# Side-chain replacements in a minibinder against a FlgN family protein

The target is a FlgN family protein from Caldicellulosiruptor.

Target sequence: MYEKLINLLEKKEELVDKFLELTNLQQEYILNDNFDELSEIVDKKAKLIERINILDDEFIKEFEGIKKAKNIKSFDEITDIDKETGILLKSLTSSIMEKLKVIKDIDEKNNILIRAKFDEVKRTIKTLRYKKEAIKDYTSYKQMDYHSGFDRKE

Starting binder sequence: MSLLELQILILKIIIAHLKEMIGFIKSAAKLWRGGKYTKEQKEEIAKNQKMIKEFEEILKELEKQ

Modelled complex:
């Protein structure tokens, strides 16, 4: 009855561990301006989230079936489960929740870091556009000076 | 890679981060509350969705260039 829930949680923990690893690498790559590697990480993380979402939907479906069959609301109300299985379910759930909190904290830091990089690039583009416009104005002034010798009354 | 292409790439990463944060709230709710969100979680999801919409508009403008 509870084997599928355990299997789903074990699979989810594997994907969450991979996601945590990529999230740590992402921070390293942001700090070192490794933007090509960042693109690969974004793609890999998106695929992992899709797989996690599938496991989450299966978990809910399976757990709702068990709750309906046993007329319960939570894991704590389960009385017909052997002690080892109950401990494992609680341990896997707690472990996953803790890792999701760690990932969220790192992603918040990574979001701050990558936004700073975005602003840096934005400023560089603005500076180059300003220099390009100044060069254009100087070139136009030189062309007008070549034609100068015609005064206008004002 | 051009500076415009780099700006677009970085913006895509920012949008992906915001979507990831929403995904984790959903995953936590599915483990703990049968997919039901707390008031705090609903507010965080809405805040992140608003930022995603704003950044996606900027991305569209950059990609026209």
């Amino acid at each position: 009855m509870y084997e599928k829930l355990i299997n789903l949680l074990e699979k989810k923990e594997e994907l969450v561990d991979k996601f945590l690893e990529l999230t740590n690498l992402q921070q390293e790559y942001i700090l070192n301006d490794n933007f090509d590697e960042l693109s690969e990480i974004v793609d890999k993380k998106a695929k992992l989230i899709e797989r996690i979402n599938i496991l989450d939907d299966e978990f809910i479906k399976e757990f709702e079936g068990i709750k309906k069959a046993k007329n319960i609301k939570s894991f704590d109300e389960i009385t017909d489960i052997d002690k080892e299985t109950g401990i494992l379910l609680k341990s896997l759930t707690s472990s996953i929740m803790e890792k999701l909190k760690v990932i969220k904290d790192i992603d918040e830091k990574n979001n701050i870091l990558i936004r700073a990089k975005f602003d840096e690039v934005k400023r560089t583009i603005k500076t180059l556009r300003y220099k390009k416009e100044a060069i254009k104005d100087y070139t136009s002034y030189k062309q007008m000076d070549y034609h100068s010798g015609f005064d206008r009354k004002e | 890679m051009s500076l415009l292409e780099l700006q677009i790439l970085i913006l895509k990463i920012i949008i992906a981060h915001l979507k990831e944060m929403i995904g984790f709230i959903k995953s936590a709710a599915k483990l703990w509350r049968g997919g039901k969100y707390t008031k705090e979680q609903k507010e965080e999801i809405a805040k992140n969705q608003k930022m995603i919409k704003e950044f996606e508009e900027i991305l569209k403008e950059l990609e026209k260039q």

All structures and binding outcomes described here come from computational prediction rather than measurement.

## The chain ends and the early turns of helix 1

Replacing binder Met1 with His leaves predicted binding about the same. His hydrogen-bonds to target Asp36, which Met only grazes, but this bond from a terminal loop brings no clear benefit, and the starting design remains the running best.

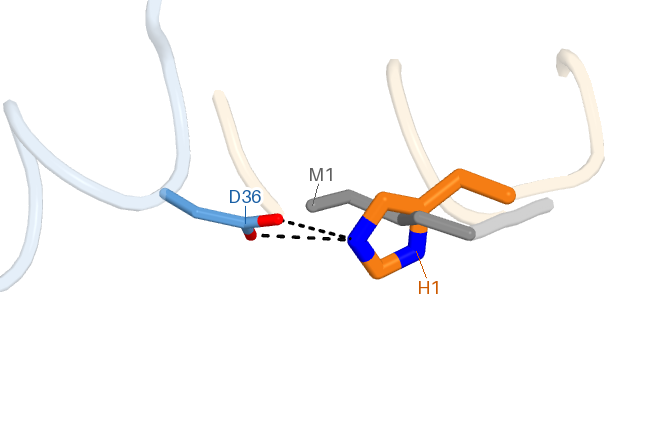
Met1 to His is shown near target Asp36, with the old side chain gray, the new one orange and target residues blue. Only one of the repeated predictions is pictured each time, with dashes for its possible hydrogen bonds; some don't hold up in repeat predictions, and the text doesn't count them.

Ile13 to Val, in binder helix 1, is strongly disfavored by the calculation. Ile rests against target Leu38 and Val42, whereas the mutant, only one carbon smaller, cannot be placed reliably on the target. This hydrophobic patch may demand a close fit.

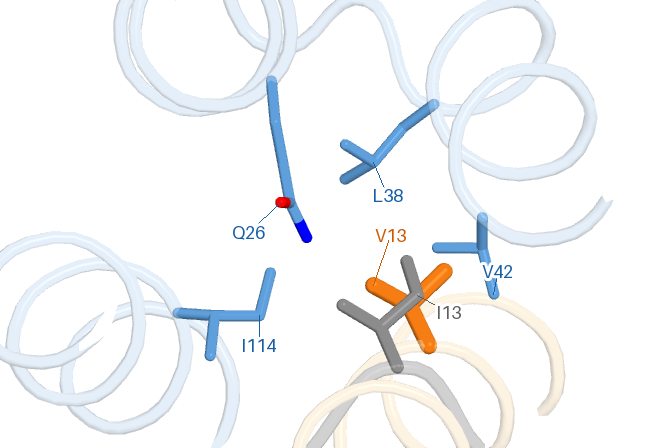
Ile13 to Val is shown with target Gln26, Leu38, Val42 and Ile114.

At the binder's C terminus, Gln65 to Trp is predicted to bind worse. Gln hydrogen-bonds to target Arg129, while Trp finds no lasting partner, so losing the amide's hydrogen bond may account for the decline.

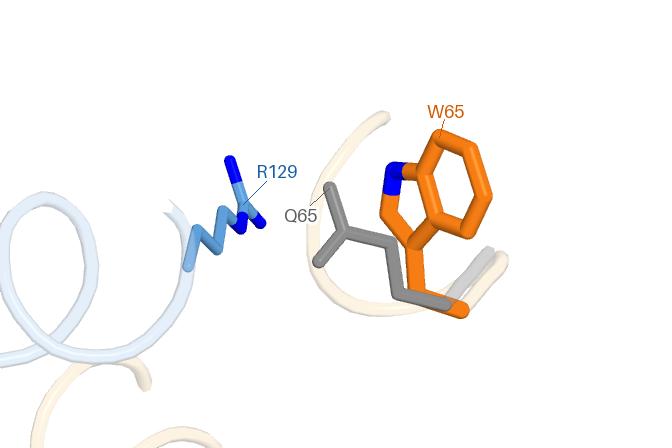
Gln65 to Trp appears beside target Arg129.

Gln7 to Trp, in binder helix 1, is predicted to be tolerated. Trp keeps the contacts with target Phe118, Val121 and Ile125, reaches Lys122 and hydrogen-bonds to the Phe118 backbone. The broader contact yields no evident advantage and is not carried forward.

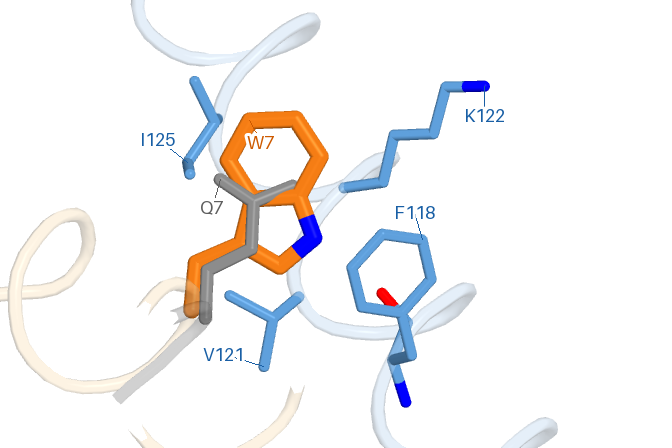
Gln7 to Trp is drawn with target Phe118, Val121, Lys122 and Ile125.

With binder Ile13 changed to Trp, predicted binding is far weaker. The contacts with target Leu38 and Val42 give way to an uncertain binding arrangement. The bulky indole may not fit, although no dependable structure confirms this.

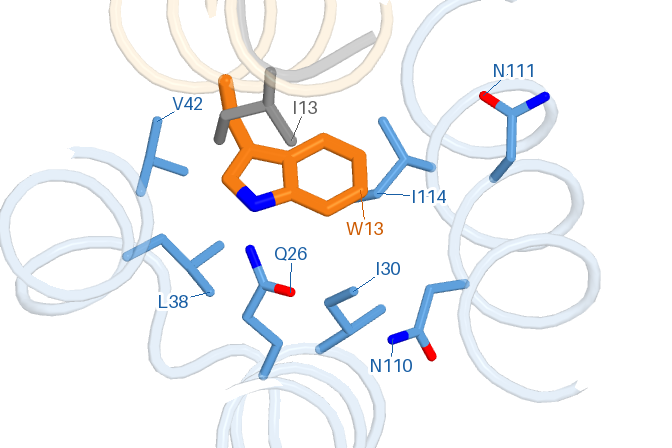
Ile13 to Trp is shown among target residues including Leu38, Val42 and Ile114.

The binder mutant Leu9 to Met is about equal by the score and is not retained. Its contact shifts from target Ser39 to Phe35, suggesting that either nonpolar side chain serves at this point on helix 1.

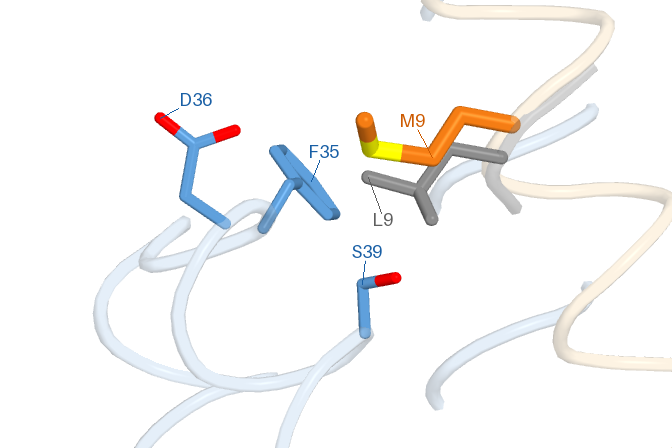
Leu9 to Met appears with target Phe35, Asp36 and Ser39.

Leu3 to Phe, near the start of binder helix 1, is inferior by the score. Leu touches target Ile125, and the larger ring also reaches Thr124 and Leu128. These added contacts do not explain the decline.

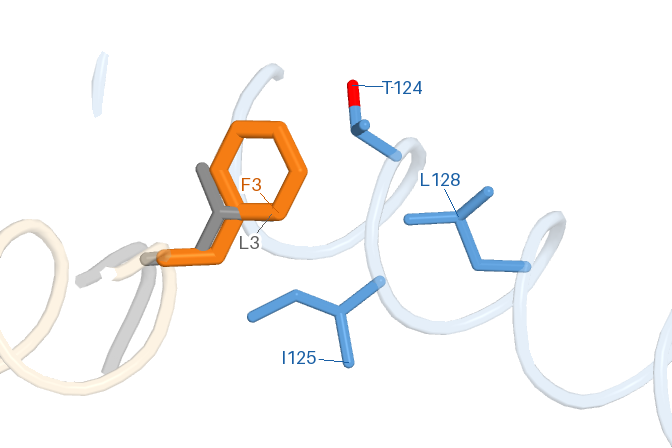
Leu3 to Phe is drawn beside target Thr124, Ile125 and Leu128.

Changing binder Leu6 to Met is predicted to be highly damaging. Leu spans target Phe35 and Val121, but Met keeps only Phe35. Farther along the helix, binder Ile14, Ala28 and Leu31 lose touch with target Arg115, Met97 and Phe59, respectively. The shape of Leu may therefore help seat the whole helix.

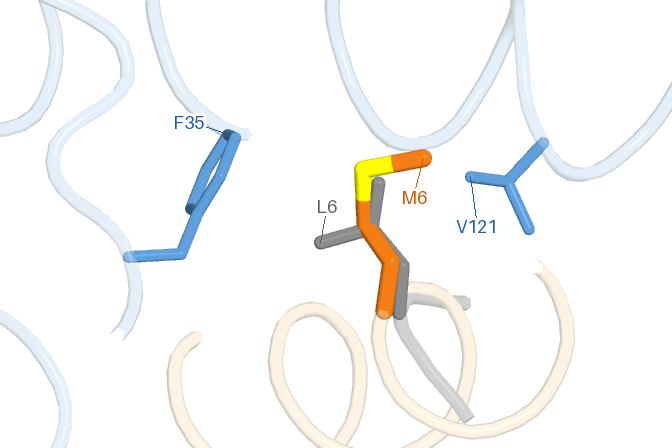
Leu6 to Met is shown with target Phe35 and Val121.

Binder Ile13 to Thr is disfavored by the calculation, so the starting design is still the running best. Thr keeps target Val42 but trades Leu38 for Ile114, and its hydroxyl probably suits these nonpolar neighbors poorly. Why it costs less than the similarly sized Val is unclear.

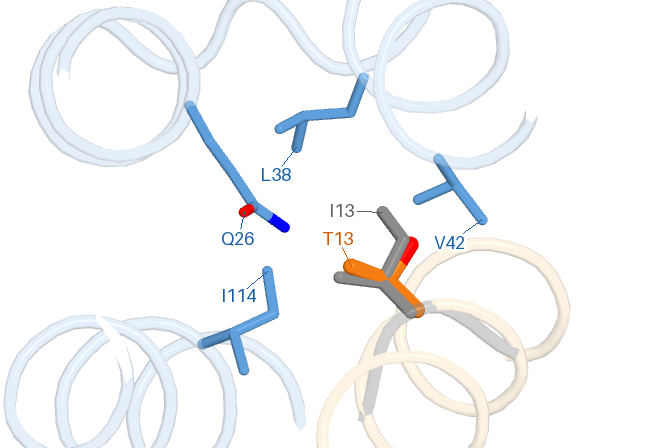
Ile13 to Thr appears with target Gln26, Leu38, Val42 and Ile114.

## Along the binding face of helix 1

Glu20 to Ile, midway along binder helix 1, makes predicted binding far stronger and gives the new running best. Glu lies against target Phe19, Lys45 and Ile49 and forms a salt bridge with Lys45, but it also sits near the like-charged Asp107. Ile contacts target Phe19, Val42, Lys45 and Ala46. Nonpolar packing and relief from repulsion plausibly outweigh the lost salt bridge. Elsewhere, binder Ile13 and Phe24 gain contacts with target Ser39 and Lys104, while binder Ala28 and Leu31 lose those with target Met97 and Phe59.

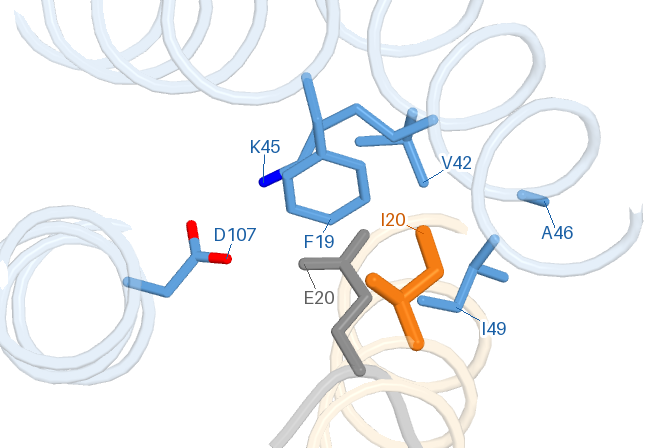
Glu20 to Ile is shown with target Phe19, Val42, Lys45, Ala46, Ile49 and Asp107.

On this background, binder Leu11 to Thr is favored by the calculation and is also kept. Leu presses against target Phe118, which Thr scarcely reaches. However, Phe55 and Ile58 of binder helix 2 now meet that residue, and binder Gln7 hydrogen-bonds to its backbone. The smaller side chain may let its neighbors close around Phe118.

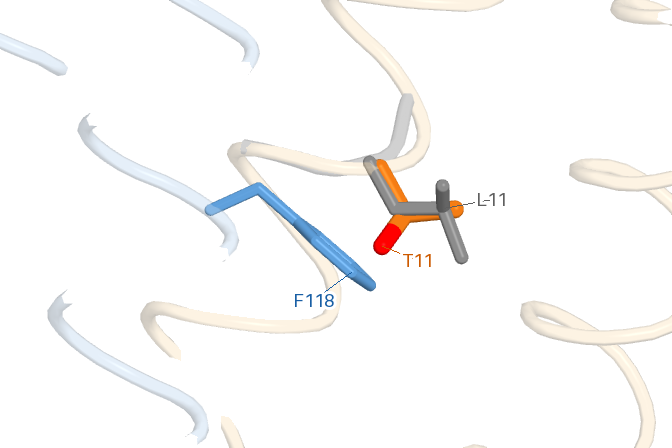
Leu11 to Thr is drawn beside target Phe118.

The binder mutant Leu6 to Tyr is predicted to bind far worse than the running best. Tyr still contacts target Phe35 and Val121, but binder Gln7 and Gln65 lose their hydrogen bonds to the target, and binder Ile10 parts from target Ile114. As with Met, a different shape here seems to disturb contacts elsewhere.

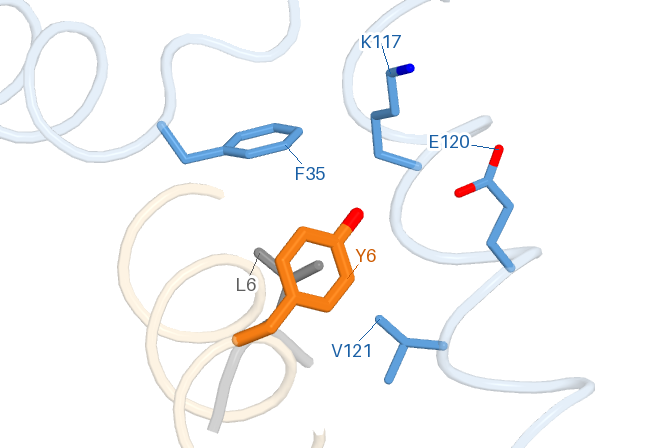
Leu6 to Tyr appears with target Phe35, Lys117, Glu120 and Val121.

Binder Ile13 to Tyr is markedly inferior by the score. In the running best, Ile touches target Leu38, Ser39 and Ile114. Tyr gives up Ser39, reaches Ile30 and Val42, and hydrogen-bonds to Gln26. Meanwhile binder Met21 leaves target Glu108 and Asn111, and binder Gln7 loses its bond to the target backbone, suggesting that the ring is accommodated at other residues' expense.

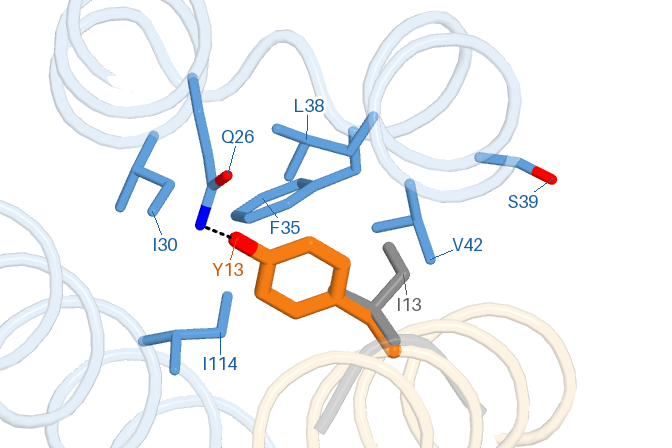
Ile13 to Tyr is shown among target residues including Gln26, Ile30, Leu38 and Ile114.

## The middle and later turns of helix 1, and helix 2

Together, the binder replacements Leu18 to Asn and Phe24 to Glu are predicted to be advantageous, and both enter the running best. Asn hydrogen-bonds to target Asn111, which Leu only brushes. Glu keeps the contacts of Phe with target Phe19 and Ile103, loses Ile49 and Leu100, and approaches the like-charged Asp107. Binder Gly23 gains a backbone hydrogen bond to target Asn53, binder Lys26 also meets Asn53, and binder Met51 reaches target Arg115, while binder Trp32 leaves target Thr93. The new bonds may offset an awkward charge pairing, but neither replacement can be credited alone.

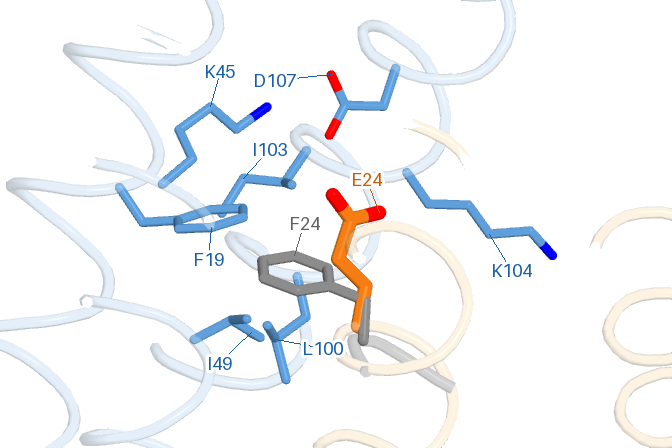
Phe24 to Glu is drawn with target residues including Phe19, Leu100, Ile103 and Asp107.

Pairing Ile14 to Val in binder helix 1 with Ile58 to Trp in helix 2 leaves predicted binding essentially unchanged, and neither is kept. Val retains target Ile114 but loses Phe118, while Trp keeps Phe118 and adds Lys122. The bond from binder Gln7 to the target backbone disappears. Gains and losses may cancel, though the separate effects are unknown.

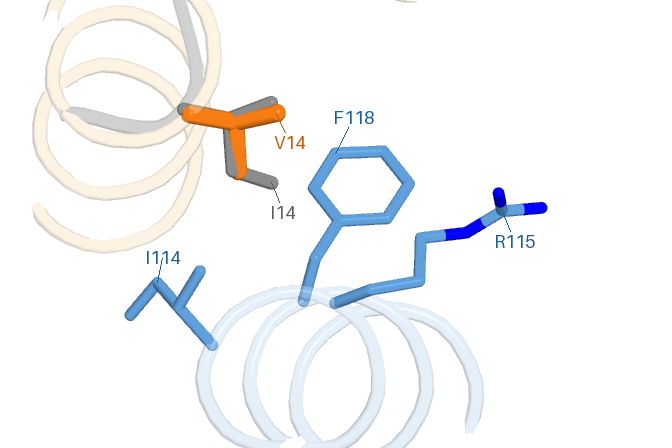
Ile14 to Val appears with target Ile114, Arg115 and Phe118.

Binder Ala28 to Ile is predicted to be neutral, so Ala stays. Ala hardly reaches target Leu100, whereas Ile contacts both it and Met97, and binder Ile25 meets target Lys104. The loss of a hydrogen bond between the binder's Ser27 backbone and target Lys12 may offset this packing.

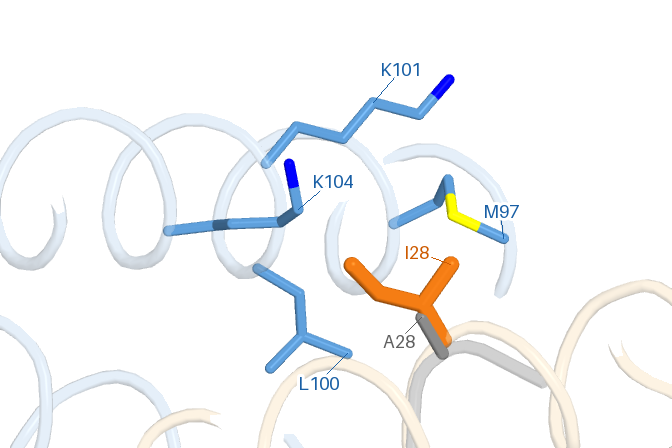
Ala28 to Ile is shown with target Met97, Leu100, Lys101 and Lys104.

The calculation neither favors nor disfavors binder Gly23 to Ile, and the running best stands. Ile gains a nonpolar contact with target Ile49, but target Asn53 loses both the backbone hydrogen bond and its contact with binder Lys26, apparently an even exchange.

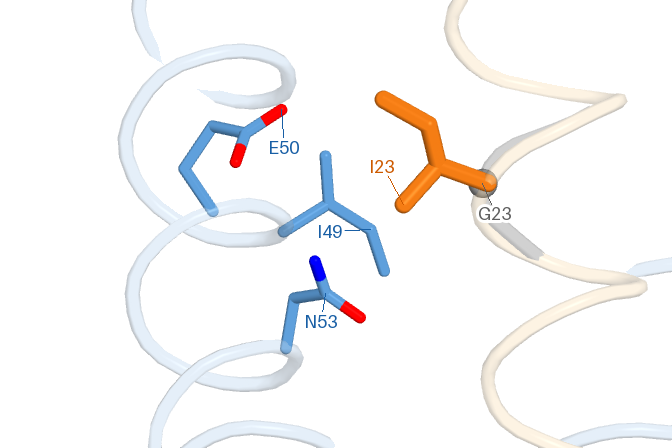
Gly23 to Ile is drawn beside target Ile49, Glu50 and Asn53.

With binder Ile13 changed to Asp and Lys30 to Arg, predicted binding is much weaker. The binder sits differently on the target. Asp leaves target Leu38, Ser39 and Ile114 for a salt bridge with Lys45, near the like-charged Asp107. Arg exchanges the interactions of Lys with target Asn53, Asp56, Asp57 and Ile60 for contact with Phe63 and a salt bridge to Glu64. A charge facing the hydrophobic patch is a plausible cause, given the other Ile13 mutants, but the pair does not isolate it.

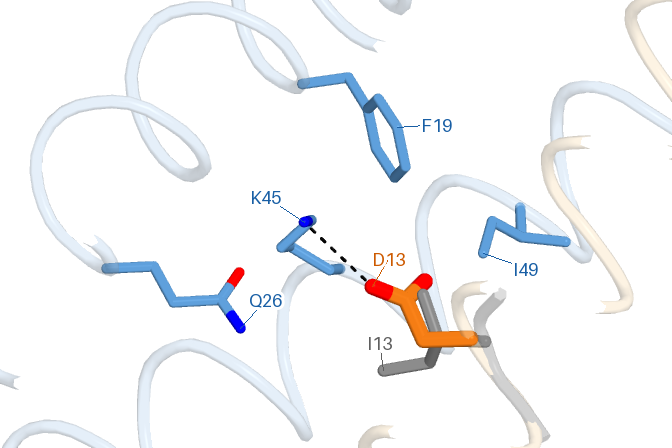
Ile13 to Asp is shown with target Phe19, Gln26, Lys45 and Ile49, with the old binder superimposed on the new pose.

## The interface as a whole

The overall best design combines Leu11 to Thr, Leu18 to Asn, Glu20 to Ile and Phe24 to Glu, and is predicted to bind far better than the start.

Final binder sequence: MSLLELQILITKIIIAHNKIMIGEIKSAAKLWRGGKYTKEQKEEIAKNQKMIKEFEEILKELEKQ

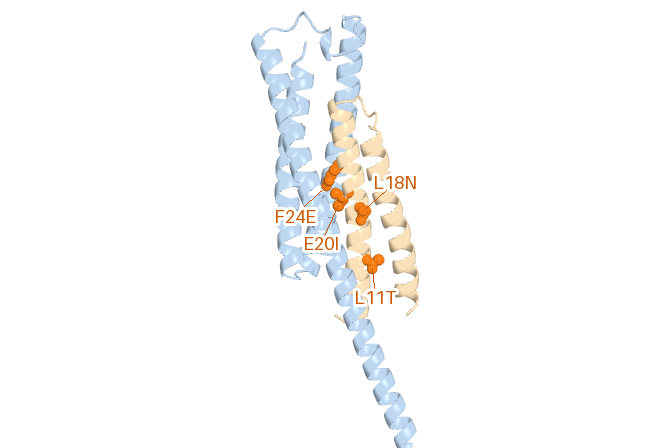
The final complex is shown with the target pale blue, the binder pale orange and the side chains that differ from the start as orange spheres.

The predictions favor a binder whose first helix presents branched, nonpolar side chains: Leu6 against target Phe35 and Val121, Ile13 against target Leu38 and Ile114, and Ile20 against target Phe19 and Val42. Binder Ile10, Ile14, Phe55 and Ile58 gather around target Phe118, where the smaller Thr is preferred to Leu at binder position 11. Polar contacts complete the modelled interface, with binder His17 bonding to target Gln26, binder Ser27 to target Lys12 and Asp56, and binder Lys30 to target Asn53 and Asp57. Binder Asn18 and Glu24 are supported only as a pair.

The predictions argue against Glu at binder position 20, Met or Tyr at 6, smaller, polar or aromatic residues at 13 and, less strongly, Phe at 3 or Trp at 65. Extra bulk at positions 7, 23 and 28 is merely tolerated, so the fit of a side chain appears to matter more to this target than its reach.